# A three-helix minibinder against a ketosteroid isomerase homolog

The target was a ketosteroid isomerase homolog from Actinomycetes, and the site posed a mixed chemical problem. Its center was greasy, with Leu62, Ile87 and Phe89 lying on neighboring strands. Around that patch stood charged groups: Asp18, Glu55, Asp57, Asp91 and Glu94 were acidic, while Arg60 was basic. A binder had to cover the oily surface without leaving those charges unanswered.

The structures and the effects described here are computed, plausible but untested by experiment.

Target sequence: MTPQQAADRLLAAFAAHDTAGYFACFAGDATFLFHTTPGLLRSRSDYEQLWYGWESDGFRVLSCTSSDQDMRVYGDTAIFTHSVRTIVFSDGAEQTLTERETIVFRHDGDQWLAVHEHLSGDPS

Starting minibinder, 66 residues: DNKYKFSSEEQMERFARAAFRALLRKSGGPEEALERFEEIIRRRFSPEDAEEMMRLAREELAELEQ

Folding the sequences together gives this model.
Amino acid sequence: MTPQQAADRLLAAFAAHDTAGYFACFAGDATFLFHTTPGLLRSRSDYEQLWYGWESDGFRVLSCTSSDQDMRVYGDTAIFTHSVRTIVFSDGAEQTLTERETIVFRHDGDQWLAVHEHLSGDPS
Amino acid sequence: DNKYKFSSEEQMERFARAAFRALLRKSGGPEEALERFEEIIRRRFSPEDAEEMMRLAREELAELEQ
């Protein structure tokens, strides 16, 4: 598996709202920094619990389009950056989000797992 | 506009009931909630799935009004 294949798999699972497939792309000790959530999420499990809560309130990813992708490989670490346009159902409404995202991958056996995600608003 | 698929009937049912309840809380009444829900799901999902989700939303509404 290449780092780009890992990114493609993560993005496809997210876009399809494949919850199990999406979280399988992350290491258990992954960390997450989202502009919409206070503080650092310190594990995959912390993010999973937040996500399940969202789903119980009707959250769903309806579409996700990635652009301006850049992948840089530094030995067993890869840094992926891209712009995303996401349509979600959330809080009783369809919403469009435009964001920039950094995902850090680590080589782990025969695969690359995400170990950090930083999500920020997209300045226009 | 690609239409989305659910991985199981259970996933579709959970989404339809939860999303409709969220719309109901944000709407001026049941009729508005059903109309808004139908608009969203018919835009994004296959006609077959949308029809089933509308059935599930109406069933959820009936259960809530008991």

The starting design covered the site with its first two helices and the loops beside them. Each trial altered the best design so far, called the template, and a variant became the new template only if it ranked higher.

1. The first trial combined A22V and K26G, both on helix 1. Ala22 made only marginal contact with the target's Asp57, Phe89 and Gly92, whereas Lys26 lay against target Asp91 and formed a salt bridge with it. The double variant was far inferior by the score, and the template stayed as it was. The model gave no trustworthy placement for either new side chain, so there were no new contacts to interpret. A likely factor was the loss of the lysine's positive charge opposite Asp91, but the valine's share could not be separated.

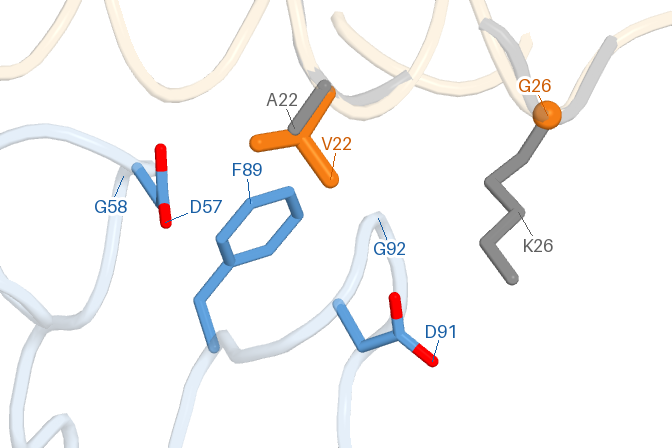
Close-up of A22V and K26G, with the variant laid onto the earlier design's pose: old side chains gray, new ones orange, and target residues Asp57, Gly58, Phe89, Asp91 and Gly92 blue. Dashes in these pictures mark polar contacts in a single prediction; some don't hold up in repeat predictions, and the text doesn't count them.

2. Trial 2 paired L23I on helix 1 with I40L on helix 2. Leu23 packed against target Phe89 and Gly92, and Ile40 also rested on Phe89. The pair ranked higher and became the new template. Ile23 kept both of its predecessor's contacts, while Leu40 held Phe89 and added Glu94. Elsewhere, the binder's Gln11 gained a hydrogen bond to Arg60, Ala22 settled on Phe89, and Lys26 gained a hydrogen bond to the backbone of Asp91. Tyr4 lost Ser63, and Phe45 lost Arg60 and Leu62. Both mutations merely reshaped aliphatic side chains, so a better fit around Phe89 may have been the cause, though neither could be credited alone.

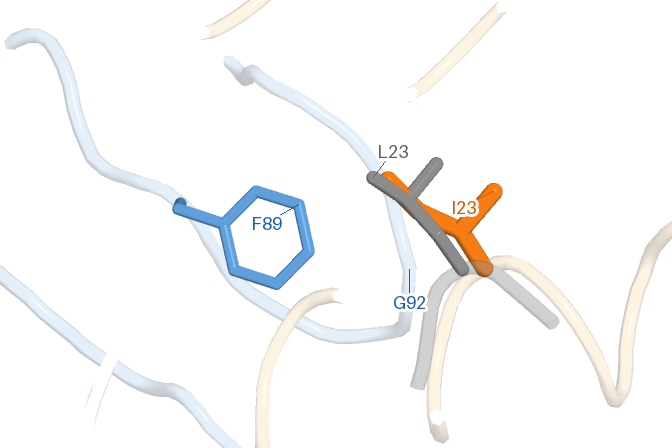
Close-up of L23I, with target residues Phe89 and Gly92.

3. The mutation in trial 3 was A22S, on helix 1, where Ala22 packed on target Phe89. The score showed no meaningful change, and the template was kept. Ser22 still touched Phe89 and added a hydrogen bond to the backbone of Gly92. The binder's Tyr4 also reached target His17, but Lys26 lost its hydrogen bond to the backbone of Asp91. One polar contact had probably been exchanged for another, with little net effect.

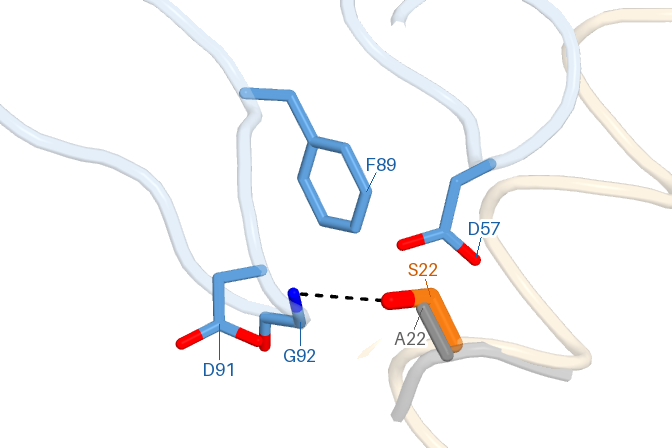
Close-up of A22S, with target residues Asp57, Phe89, Asp91 and Gly92.

4. Trial 4 tested R44H on helix 2. Arg44 packed on target Ile87 and formed a salt bridge with Glu94. The histidine was predicted to improve binding, and R44H was carried forward. His44 packed on Leu62 and Glu94 and made a hydrogen bond to Glu94, while the neighboring Phe45 regained Leu62. There were losses too: Gln11 no longer bonded to Arg60, Ile23 left Gly92, and Leu40 left Glu94. A plausible reason is that histidine, being both aromatic and polar, suited a spot where greasy Leu62 lay close to acidic Glu94.

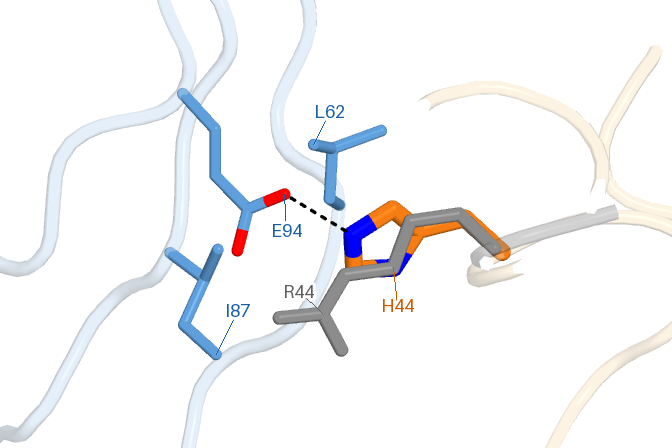
Close-up of R44H, with target residues Leu62, Ile87 and Glu94.

5. In trial 5 the mutation was I23A, which cut back the helix 1 side chain that packed on target Phe89. A large predicted loss followed, and the template did not change. Ala23 made only slight contact with Gly92 and none with Phe89. Ala22 also came away from Phe89, and His44 no longer packed on Glu94, although Leu40 regained that residue. Alanine was probably too small to cover the target's aromatic ring.

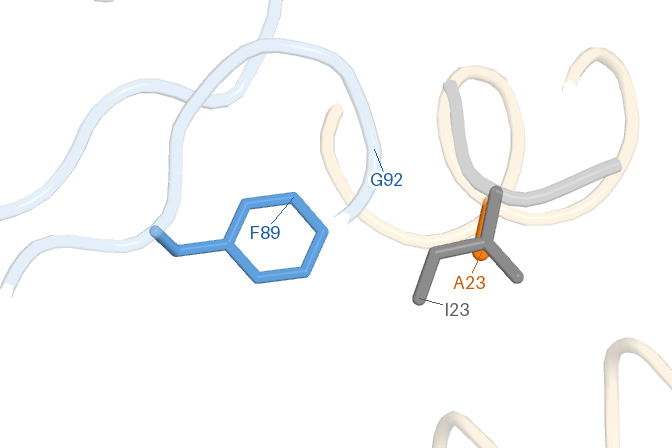
Close-up of I23A, with target residues Phe89 and Gly92.

6. Trial 6 joined N2E, in the N-terminal loop, to F15W on helix 1. Asn2 had no lasting contact with the target, while Phe15 packed on Gly58, Arg60 and Phe89. The variant scored about level with the template, which was retained. Glu2 remained without a partner. Trp15 kept all three packing contacts and added a hydrogen bond to the backbone of Gly58; meanwhile Leu40 gained Glu94 and Lys26 lost its hydrogen bond to the backbone of Asp91. The likely reading is that either large aromatic ring could serve at position 15.

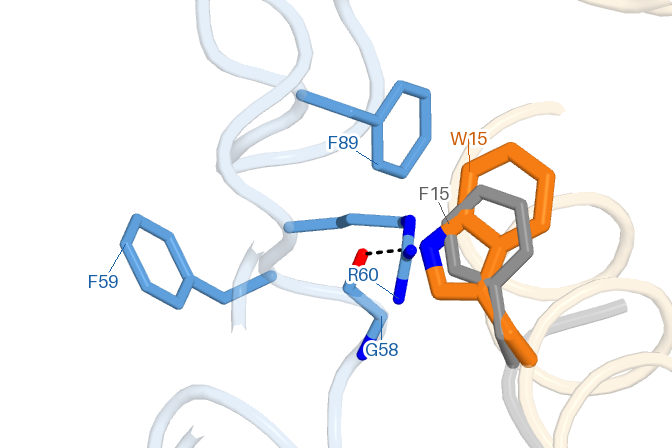
Close-up of F15W, with target residues Gly58, Phe59, Arg60 and Phe89.

7. Trial 7 introduced two charges, S7K in the N-terminal loop and Q11E on helix 1. Ser7 had no steady contact with the target, and Gln11 came only marginally close to His17 and Arg60. This variant was superior by the score, and both mutations entered the template. Lys7 packed on Asp18 and formed a salt bridge with it, while Glu11 formed one with Arg60. Each new charge faced its opposite on the target, which probably accounted for the predicted gain, though the two contributions could not be told apart.

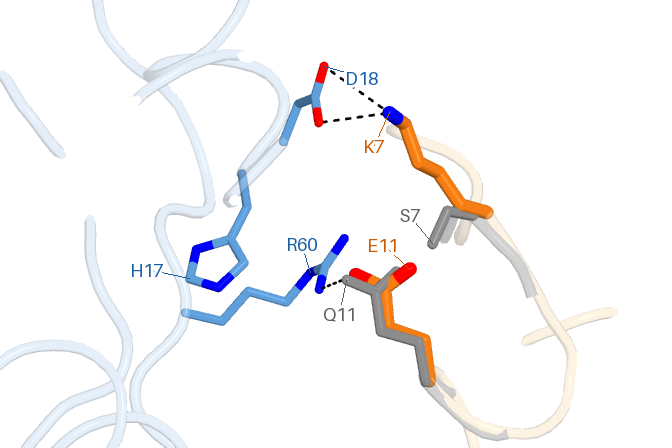
Close-up of Q11E and S7K, with target residues His17, Asp18 and Arg60.

8. Two helix 1 positions changed in trial 8, through F15Y and I23T. Phe15 packed on target Gly58 and Arg60, and Ile23 on Phe89. Together the mutations were predicted to impair binding, so the template stood. Tyr15 kept Arg60 but lost Gly58, Thr23 made only faint contact with Phe89 and Gly92, and the binder's Tyr4 lost target Ala15. Threonine is more polar than isoleucine and probably covered Phe89 less well; how much the tyrosine mattered remained open.

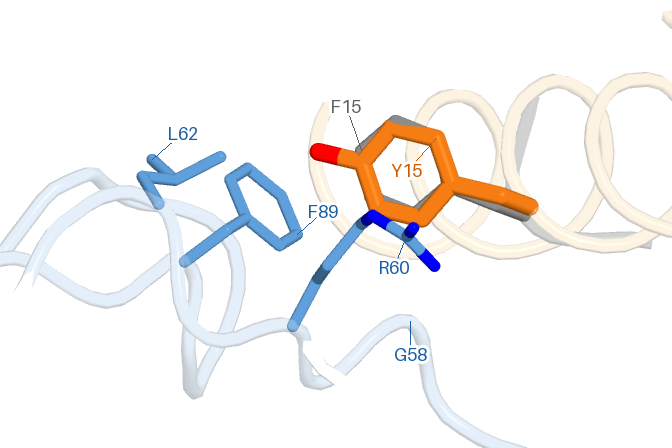
Close-up of F15Y, with target residues Gly58, Arg60, Leu62 and Phe89.

9. Trial 9 replaced both charges near the N-terminus with greasy side chains, K7I and E11F. Lys7 packed on target Asp18 and was salt-bridged to it, and Glu11 held a salt bridge with Arg60. The variant ranked far lower and was not adopted. Ile7 still lay against Asp18 and Phe11 packed on His17 and Arg60, but neither could replace the lost charge pairing, which is the probable reason for the fall. The binder's Tyr4 also left target Ala15 and Ala16, and Phe15 left Gly58, while Ile23 gained Gly92.

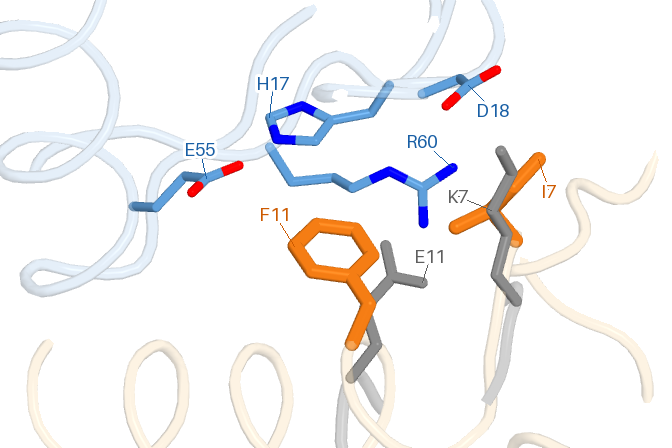
Close-up of K7I and E11F, with target residues His17, Asp18, Glu55 and Arg60.

10. Trial 10 made a single mutation, E48A, on helix 3. Glu48 had no steady contact with the target. The score barely distinguished the variant from the template, which remained in place. Ala48 likewise touched nothing on the target, so the side chain at this position probably had little direct part in binding.

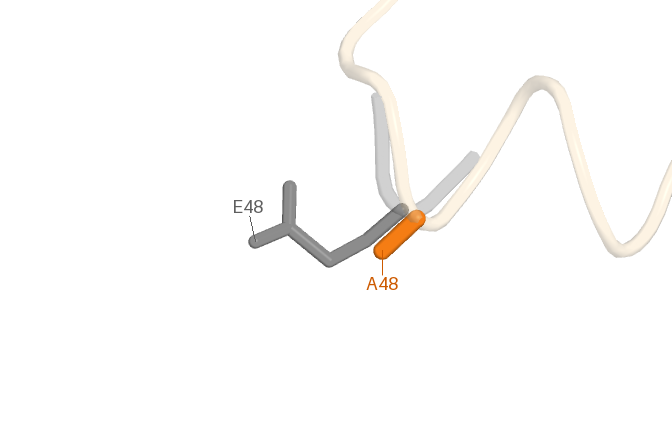
Close-up of E48A, where no target residue lies close enough to be drawn.

11. R25K, on helix 1, was the mutation in trial 11. Arg25 formed a salt bridge with target Asp57. Lysine gave neither a clear predicted gain nor a clear loss, and the arginine was kept. Lys25 made no steady contact, even though it carried the same positive charge. The modelled salt bridge to Asp57 therefore seemed to contribute little by itself.

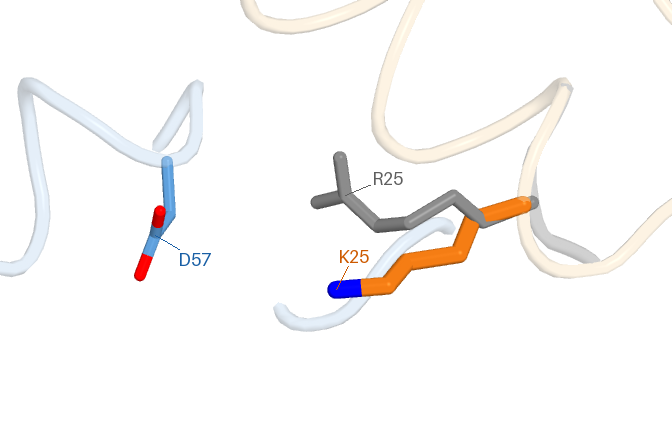
Close-up of R25K, with target residue Asp57.

12. Trial 12 enlarged an aromatic side chain in the N-terminal loop with Y4W. Tyr4 packed on the target's Ala15 and Ala16. The substitution was predicted to diminish binding, and the template was unchanged. Trp4 kept Ala16 but lost Ala15. The bulkier ring system probably fitted less well against these small residues.

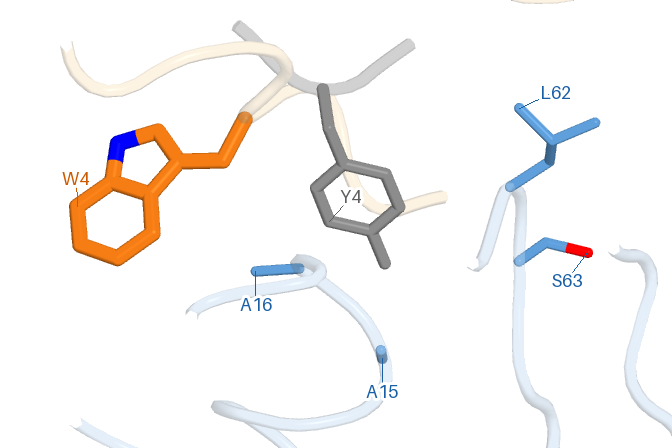
Close-up of Y4W, with target residues Ala15, Ala16, Leu62 and Ser63.

13. In trial 13, F15Q put a polar side chain on helix 1 where Phe15 packed on target Gly58 and Arg60. It was far inferior by the score, and Phe15 was retained. Gln15 packed on Arg60 and made a hydrogen bond to it, but lost Gly58. The binder's Tyr4 shifted as well, losing target Ala15 while gaining packing and a hydrogen bond to Arg60 and another hydrogen bond to the backbone of Ala16. These extra polar contacts apparently did not make up for the missing aromatic ring.

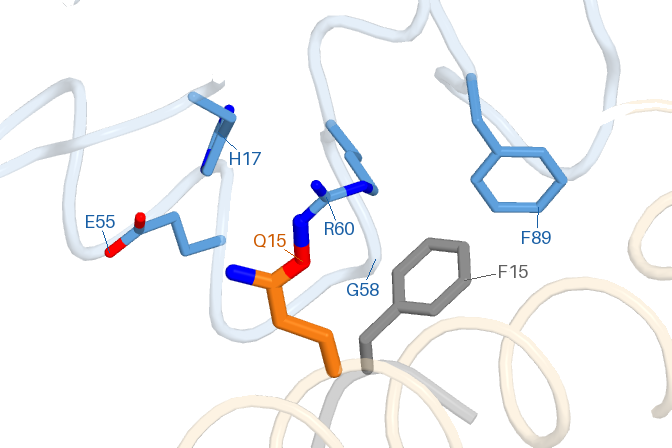
Close-up of F15Q, with target residues His17, Glu55, Gly58, Arg60 and Phe89.

14. Trial 14 neutralized two charged positions, using E11M on helix 1 and R43N on helix 2. Glu11 was salt-bridged to target Arg60, and Arg43 to target Glu94. The double variant ranked lower, leaving the template as before. Neither Met11 nor Asn43 formed a steady contact with the target. Losing two charge pairs at once was the likely cause, but the trial could not show which one mattered more.

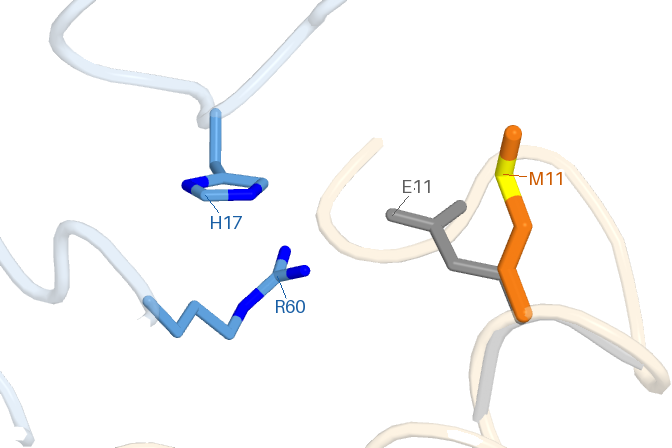
Close-up of E11M, with target residues His17 and Arg60.

15. Trial 15 combined Y4W with A19H on helix 1. Tyr4 packed on the target's Ala15 and Ala16, and Ala19 on Phe89. The pair brought a large predicted loss and was set aside. No reliable placement emerged for either new side chain, so the contacts could not explain the result. Y4W alone had been less damaging, which suggests that A19H added to the harm, perhaps because histidine was too bulky where a small alanine had met Phe89.

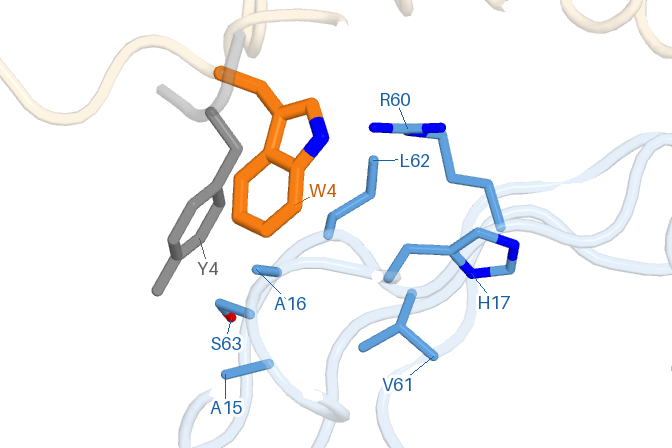
Close-up of Y4W, with target residues Ala15, Ala16, His17, Arg60, Val61, Leu62 and Ser63.

16. Trial 16 changed helix 1 with A22L and R25E. Ala22 packed on target Phe89, and Arg25 formed a salt bridge with Asp57. The combination was predicted to weaken binding severely, and the template held. Leu22 actually touched more of the target, packing on Phe89 and Gly92, while Glu25 had no steady contact. Phe15 gained Phe89 but lost Gly58, and Lys26 gained Gly92. Placing a negative charge near acidic Asp57 may have been unfavorable, but the leucine could equally have contributed.

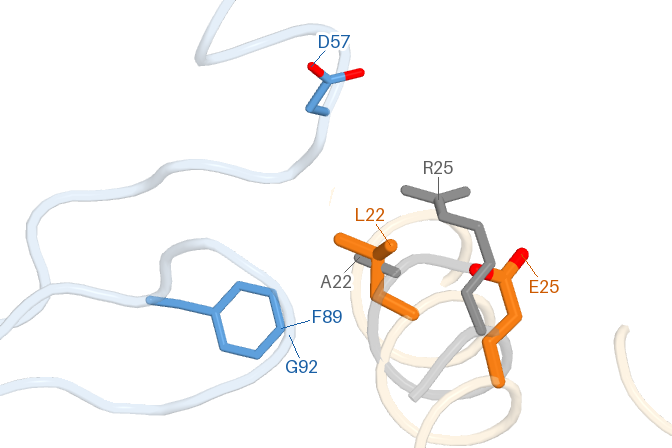
Close-up of A22L and R25E, with target residues Asp57, Phe89 and Gly92.

17. Trial 17 tested Y4S in the N-terminal loop, where Tyr4 packed on the target's Ala15 and Ala16. The serine variant was predicted to boost binding and became the template. Ser4 itself made no steady contact, but the backbone of neighboring Lys5 gained a hydrogen bond to Arg60. The smaller side chain may have let the loop sit better, although the contacts explained the gain only in part.

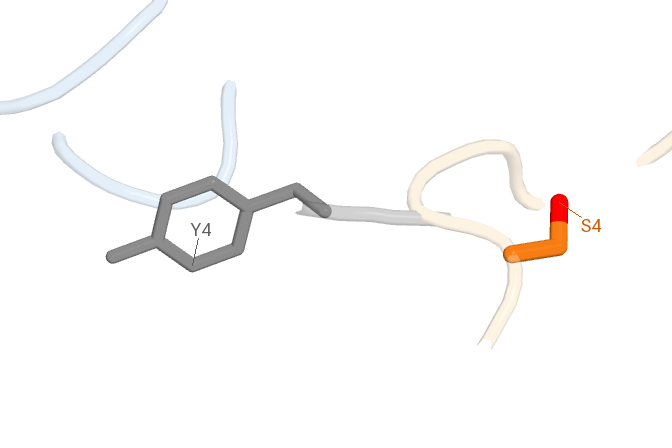
Close-up of Y4S, with the old binder laid onto the new pose and no target residue close enough to be drawn.

The variant from trial 17 was the best design overall. It carried Y4S, S7K, Q11E, L23I, I40L and R44H, ranked far higher than the starting design, and had a confidently modelled interface.

Final design: DNKSKFKSEEEMERFARAAFRAILRKSGGPEEALERFEELIRRHFSPEDAEEMMRLAREELAELEQ

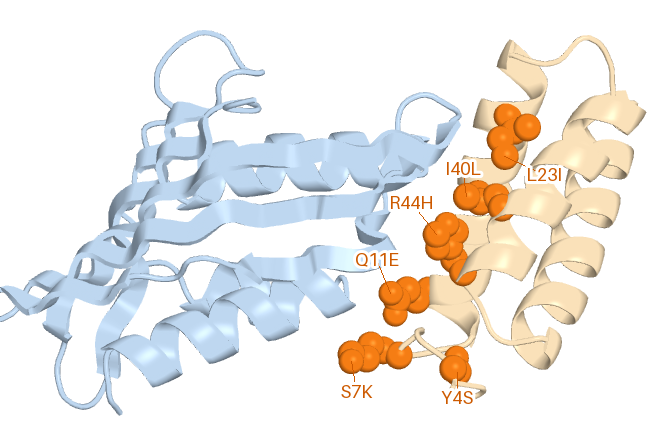
The whole final complex, with the target pale blue, the binder pale orange, and the side chains that differ from the start shown as orange spheres.

What this target wanted, according to the predictions, was a compact greasy core with matched charges around it. Phe89 was the center of that core. Position 23 favored isoleucine: alanine was far worse alone, and threonine was worse alongside F15Y. Leucine at position 40 also packed there, though it was tested only together with L23I. Position 15 called for a large aromatic side chain, with phenylalanine and tryptophan about equal and glutamine a poor substitute. Positions 19 and 22 appeared to need small residues. Serine matched alanine at 22, while the bulkier choices at both sites failed only in combinations, so that advice is less certain.

Around the core, the predictions favored lysine at position 7 facing Asp18 and glutamate at 11 facing Arg60. Greasy replacements for the pair did badly. Lysine at 26 suited Asp91, and arginine at 43 suited Glu94, but both were altered only alongside other mutations. Histidine at 44 was preferred to arginine, meeting both Leu62 and Glu94. Position 25 tolerated lysine as well as arginine; glutamate there was doubtful, having been tried only with A22L. At position 4, small serine outranked tyrosine, and tryptophan was worse still. Position 48 lay outside the interface and tolerated alanine.

The things to avoid, then, were shrinking or polarizing the side chains that cover Phe89 and Arg60, crowding the small positions on helix 1, and removing charges that already faced an opposite partner. More contact was not always better: Tyr4 touched the target and Ser4 did not, yet the serine was predicted to bind better.